Designing a minibinder against a tetratricopeptide repeat-containing protein

Target, a tetratricopeptide repeat-containing protein from Proteiniborus ethanoligenes: MLGTGNKSNYMEIIEKKHADIDNGNEDSNKSFMKELKVIDPEGYRLLKSQDKQIKAVQATDEKYAEDKDIDWIINFWEEIWKDGGPKFEGSGWMFRLPDLYIKAKRYDDAIAIVQKIKKTKGSYYLNKANSYITKIEERRAKEATKKIK

Starting binder: MDDETLAEVIEALEREKDRLDDLLDDRRRPRKPSKRRFRRFRFYLEFPVILDRVIEAAKSGNEPDLDVLRAFLHKLKENIAALRDWIRRFRR

Predicted starting complex, target first:
């Protein structure tokens, strides 16, 4: 919650961060976060948590690009979803775990997580989630038929 | 003009936040741009967290001053336009 006596300070630190970014100040985020911690401690905590997840995802993607260990990156994303899922908006992150399950041919797990996205994220992801479910069922059916024959 | 009521500013903020969320939801996987471009792009990804808190404070009567909310709305519209242009350059 924003403090009533600090409302104008909030916009001031946002505008200062924009100016620092435009001027190429490499410490712009550190200064912003220091001021934010004082005027909005909960906002600070949320942004710190988001930043930590962003860095972990980037490192995980780099490791996976090198070693292609799909079980390891699946476990990483499963832990994210146990902790409430992606902390920033973007369809690439939201459907990362479904994509990994599909690649690993874990179709039941892929459907389960897509259904969770559909229930918890509302209409923004509805069409994409429905398309994923259709695609997963088609792949599963084709593989089942191929293995029998 | 500065004639917008508090309710009208909150509604506009929510509309523009929905547009931002749609733009971010339409993104595939982020490409790895230069460090300078990534810092700017990262700010656009961080801004929704702050915006949600501002909107909720305004709704609960603990809002920033109305002039501050108008400044947030102006900045949000600028960020959306810049983000849309940035995304177009990377989607080829």
């Amino acid at each position: 919650m924003l403090g009533t006596g600090n409302k104008s300070n909030y916009m001031e630190i946002i505008e200062k961060k924009h100016a620092d970014i435009d001027n190429g100040n490499e410490d712009s985020n550190k200064s912003f976060m220091k001021e934010l911690k004082v005027i909005d401690p909960e906002g600070y905590r949320l942004l710190k948590s988001q930043d930590k997840q962003i860095k972990a995802v980037q490192a995980t993607d780099e490791k996976y690009a090198e070693d292609k260990d799909i079980d390891w990156i699946i476990n990483f994303w499963e832990e994210i979803w146990k902790d409430g899922g992606p902390k920033f908006e973007g369809s690439g992150w939201m459907f990362r775990l479904p994509d990994l399950y599909i690649k690993a041919k874990r179709y039941d797990d892929a459907i389960a997580i897509v259904q969770k996205i559909k229930k918890t994220k509302g209409s923004y992801y509805l069409n994409k989630a429905n398309s994923y479910i259709t695609k997963i069922e088609e792949r599963r059916a084709k593989e089942a038929t191929k293995k029998i024959k | 003009m500065d004639d917008e009521t508090l309710a009208e500013v909150i509604e506009a903020l929510e509309r523009e936040k929905d547009r931002l969320d749609d733009l971010l939801d339409d993104r595939r996987r982020p490409r790895k741009p230069s460090k300078r471009r990534f810092r700017r792009f990262r700010f656009y990804l961080e801004f929704p967290v702050i915006l949600d808190r501002v909107i909720e404070a305004a709704k609960s009567g603990n809002e920033p001053d109305l002039d501050v909310l108008r400044a947030f709305l102006h900045k949000l519209k600028e960020n959306i336009a810049a983000l849309r242009d940035w995304i177009r350059r990377f989607r080829r």

All structures and binding effects here are model predictions, so experiments might show something different.

1. Could D18E weaken the interaction with the target? Unlikely; binding is predicted to stay similar. In the binder's first helix, D18 rests against target Y124, and E18 does the same. The longer side chain keeps the charge and finds no new partner. The starting binder remains the parent, the best design so far.

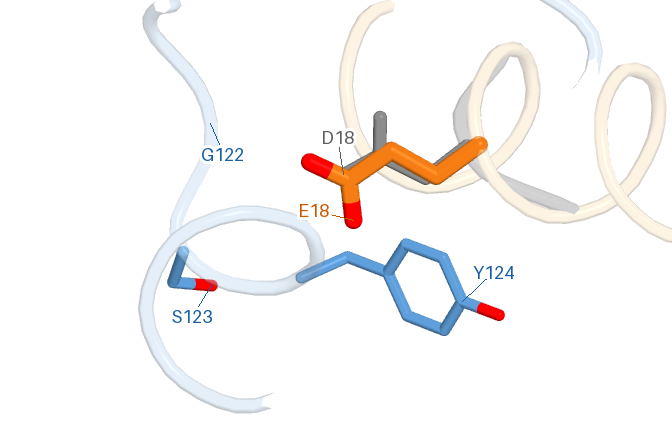
D18E near target G122, S123 and Y124, with the old side chain in gray, the new one in orange and target residues in blue. The close-ups each come from a single predicted structure, whose polar contacts are dashed; the text follows the consensus of the predictions, so the two can differ.

2. With a budget only for designs that improve binding, does D25H+V68W qualify? It doesn't; predicted binding is flat. Loop position 25 only grazes the target with either residue. In the third helix, W68 reaches much farther than valine, lying against target K7, Y10 and M11 and hydrogen-bonding to the K7 backbone. Binder D65 also gains a salt bridge to target K7. However, binder D18 and D22 lose their packing on target Y124, which may cancel these gains. Neither mutation is kept.

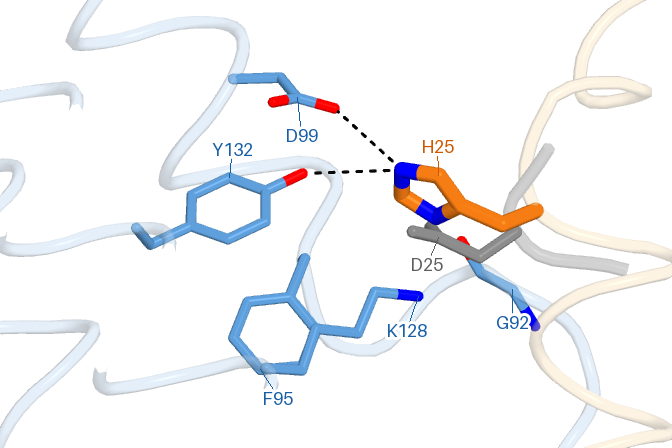
D25H, shown with target G92, F95 and K128.

3. What does R53W do to the interaction with the target? It is predicted to loosen it. In the binder's second helix, R53 lies along target D40, E42 and G43 and forms a salt bridge with D40. The mutant cannot be placed reliably on the target, so its contacts are unknown. A bulky, neutral ring is plausibly a poor substitute for a positive charge beside two acids. The parent stays.

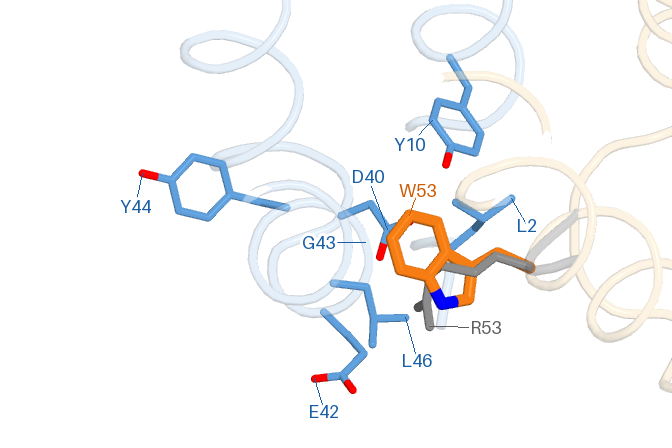
R53W laid onto the parent's pose, near target D40, E42, G43 and L46.

4. Might D25E+R39W be expected to bind more poorly? No; modelled binding is similar. Where D25 hardly reaches the target, E25 hydrogen-bonds to the backbone of target S91 and G92. In the second helix, position 39 exchanges a glancing contact with target E26 for packing against N29. The binder shifts, bringing its D21 onto target E89 while its D22 leaves target Y124. The new contacts bring no clear net benefit, and the parent is unchanged.

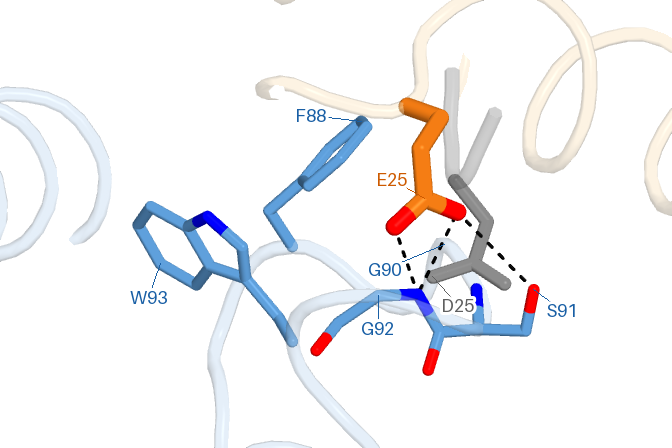
D25E beside target G90, S91 and G92.

5. Does D21I weaken or strengthen the binder's grip? It strengthens the predicted grip by a large margin. In the first helix, D21 only brushes target E89, whereas I21 packs against both E89 and Y124. The binder settles into a new pose, with its D25 touching target G90 and hydrogen-bonding to Y124. The likely benefit is twofold: an acid is removed from beside another acid, and a nonpolar side chain now meets the tyrosine. This design becomes the parent.

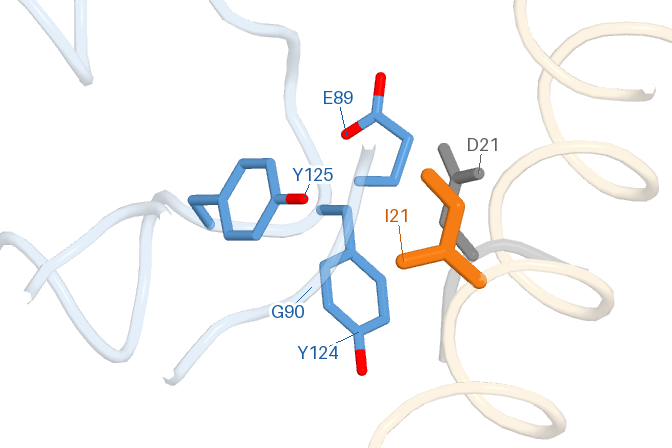
D21I with target E89, G90, Y124 and Y125.

6. Does R31G give the target a stronger partner than the parent? No, the prediction is for an equivalent one. R31 sits in a binder loop and makes no lasting contact, and G31 only skims target G92 and W93. The arginine appears to contribute little to the interface. The mutation is not carried forward.

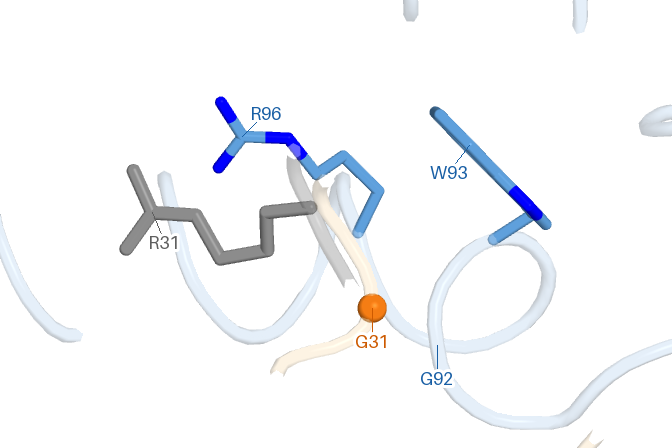
R31G near target G92, W93 and R96.

7. Could R42H weaken the interaction? Probably not; it is expected to stay about the same. In the second helix, R42 forms a salt bridge with target D51, and H42 replaces it with a hydrogen bond to the same residue. Either that bond is an adequate substitute or the salt bridge matters little. The parent keeps R42.

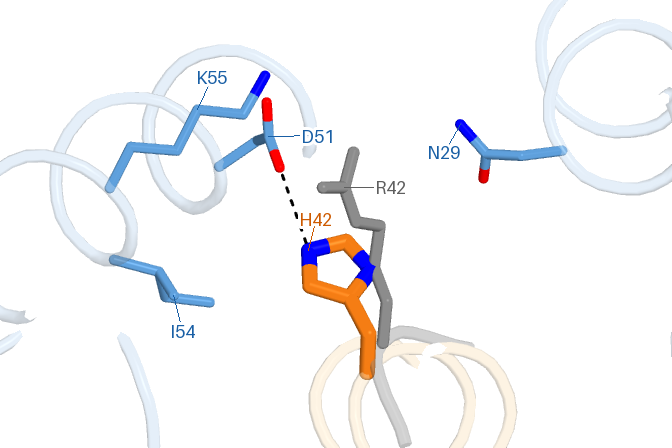
R42H with target N29, D51, I54 and K55.

8. If only improved binding earns a place, does V49Y+R53H qualify? It doesn't; predicted binding falls sharply. Both positions are in the second helix. V49 fits against target L46 and L47, while the larger Y49 keeps L46 but leaves L47 for Q50 and K87. H53 hydrogen-bonds to target D40, losing arginine's salt bridge there and its bond to the target M1 backbone. Binder L45, E46 and P48 lose contacts too. Crowding at 49 and lost charge at 53 are both plausible causes, and this pair cannot separate them. Both are discarded.

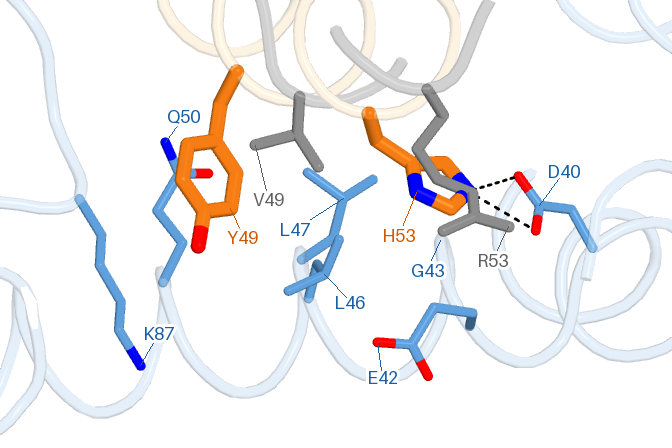
V49Y+R53H among target D40, E42, L46, L47, Q50 and K87.

9. What does P48I do to the interaction? It tightens it, according to the model. Both proline and isoleucine at this second-helix position pack against target E89. Elsewhere, binder K75 gains contact with target E15, and the backbone of binder L45 loses a hydrogen bond to target Q50. These contacts do not clearly explain the gain. Proline lacks the backbone NH used in helical hydrogen bonds, so replacing it may steady the helix. P48I joins D21I in the parent.

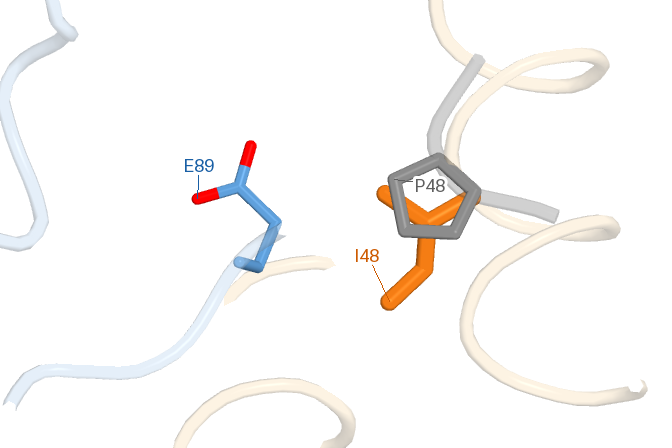
P48I beside target E89.

10. Does D25E+F43L make a stronger partner for the target than the parent? No, an equivalent one is predicted. In the loop, E25 preserves hydrogen bonds to target S91, though it loses the one to Y124. In the second helix, F43 covers target I14, K17, H18 and I21, and the smaller L43 retains all but I14. Each mutation keeps the original chemical character, which probably explains the tolerance. Neither is adopted.

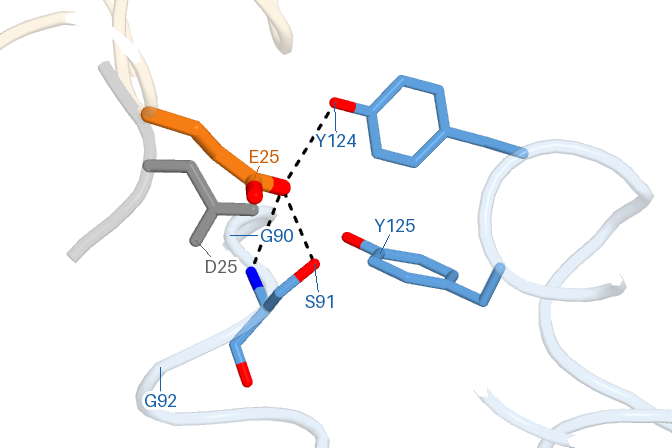
D25E with target G90, S91, G92 and Y124.

11. Would K17R+L45R weaken or strengthen the grip on the target? It is computed to strengthen it. Binder K17, in the first helix, has no stable partner, but R17 forms a salt bridge with target E89. In the second helix, L45 packs against target F88, while R45 only grazes F88 and Q50. Binder Y44 gains a hydrogen bond to target H18, although binder R42 loses its bridge to target D51 and binder I48 draws away from target E89. The new salt bridge is an appealing explanation, but neither mutation is tested alone. Both enter the parent.

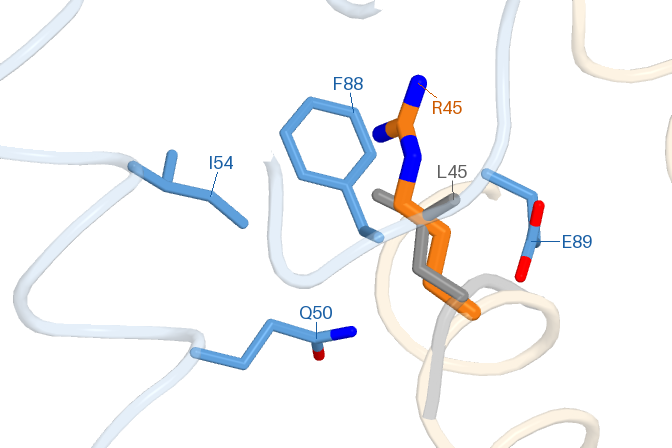
L45R near target Q50, I54, F88 and E89.

12. Is R53K+K75E a stronger partner for the target than the parent? No, it is predicted to be a much weaker one. K53 forms salt bridges with target D40 and E42 but gives up arginine's packing on E42, G43 and L46. In the third helix, K75 lies across target M11, I14 and E15, pairs with the E15 charge and hydrogen-bonds to H18. E75 retains only the I14 packing and puts a negative charge near E15. That reversal probably hurts, and the lost packing at 53 may add to the cost. The parent stands.

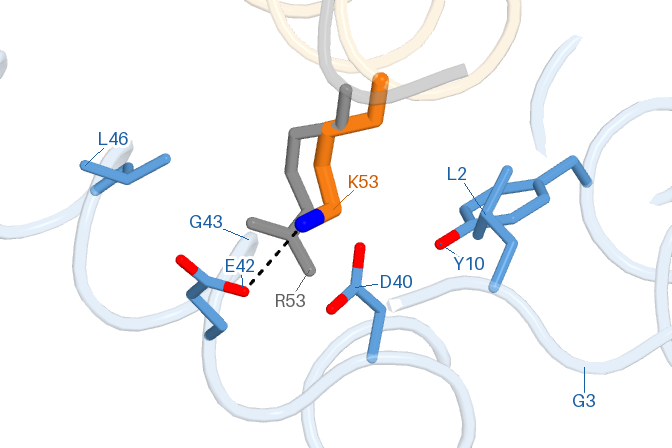
R53K with target D40, E42, G43 and L46.

13. Could F43E+I48V weaken the interaction? Yes, weaker binding is predicted. E43 makes a salt bridge with target K17 and a hydrogen bond with H18, but of phenylalanine's broad packing only the contact with target I21 survives. Position 48 stays at the fringe of target E89 with either residue. Polar bonds may not repay the loss of nonpolar contact at 43, though the valine could also contribute. Neither mutation is retained.

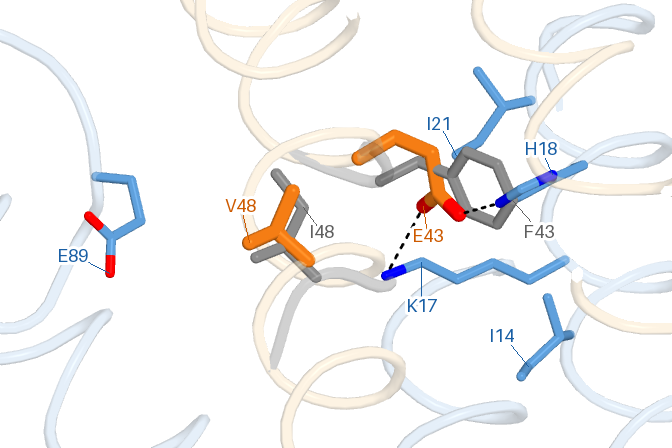
F43E+I48V with target I14, K17, H18, I21 and E89.

14. When only gains in binding count, does F43Y+E46R qualify? It doesn't; computed binding is level. Y43 covers the same target residues as phenylalanine. Nearby in the second helix, E46 pairs with target K17 but sits close to the negative D51. R46 pairs with D51 instead, keeps the contact with target L47, and adds M33 packing and a hydrogen bond to N29. Meanwhile, binder Y44 and N79 lose their hydrogen bonds to target H18. The exchanges seem to balance, and the parent is unchanged.

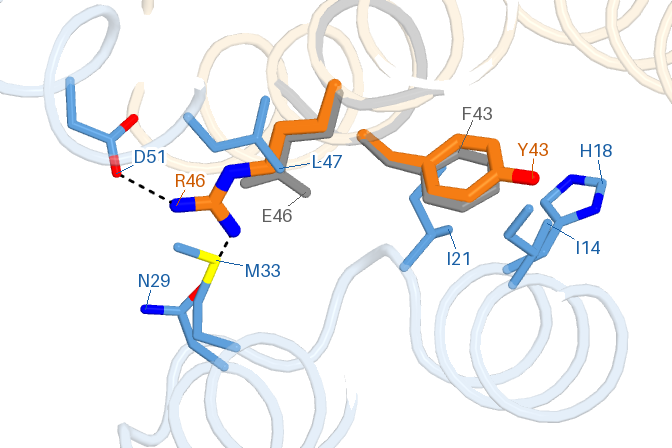
F43Y+E46R among target I14, H18, I21, N29, M33, L47 and D51.

15. What does R45Y+R53K do to the interaction? It is expected to loosen it. Position 45 makes only marginal contact as either arginine or tyrosine. K53 bridges to target D40 and E42 and this time still touches G43 and L46, but it lacks arginine's packing against the two acids. Binder Y44 also loses its bond to target H18. Lysine may be an imperfect replacement for arginine's broad, flat tip, but the contacts do not settle which mutation is responsible. Both are dropped.

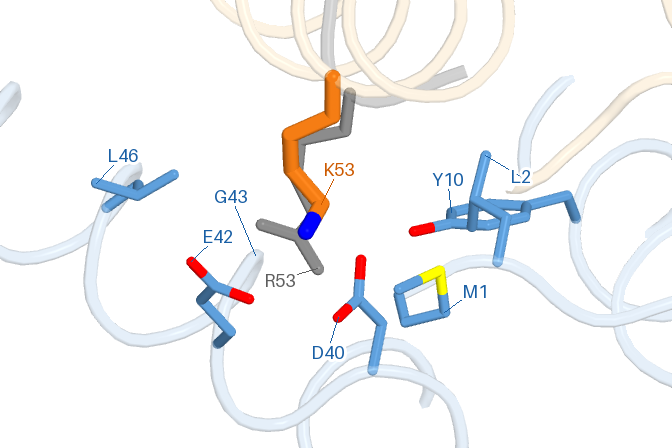
R53K near target Y10, D40, E42, G43 and L46.

The best overall is design 11, which carries K17R+D21I+L45R+P48I. Its interface is modelled with confidence, and it is predicted to bind far better than the starting binder.

Final binder: MDDETLAEVIEALERERDRLIDLLDDRRRPRKPSKRRFRRFRFYREFIVILDRVIEAAKSGNEPDLDVLRAFLHKLKENIAALRDWIRRFRR

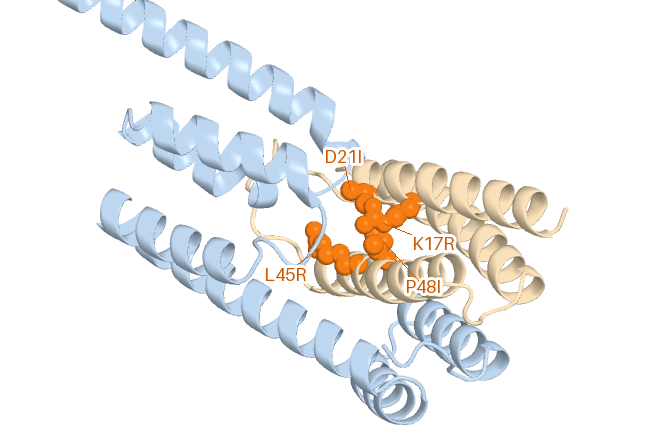
The final complex, with the target in pale blue, the binder in pale orange and the side chains of K17R+D21I+L45R+P48I as orange spheres.

Against this target, the predictions favor a nonpolar side chain at binder position 21, where isoleucine meets target E89 and Y124, and isoleucine over proline at binder position 48. They also favor arginines at 17 and 45 as a pair, with the first reaching target E89.

Elsewhere, the modelled interface appears to rest on binder R53 against target D40 and E42, binder K75 beside target E15, and a hydrophobic or aromatic residue at binder position 43 over target K17, H18 and I21. Binder V49, I50 and F72 supply further nonpolar packing. Every design that replaces R53 fares worse, even with lysine. Acids at 43 or 75 and tyrosine at 49 are also best avoided, though each is seen only alongside another mutation. Extra contacts alone, such as those from tryptophan at binder position 39 or 68, do not guarantee better predicted binding.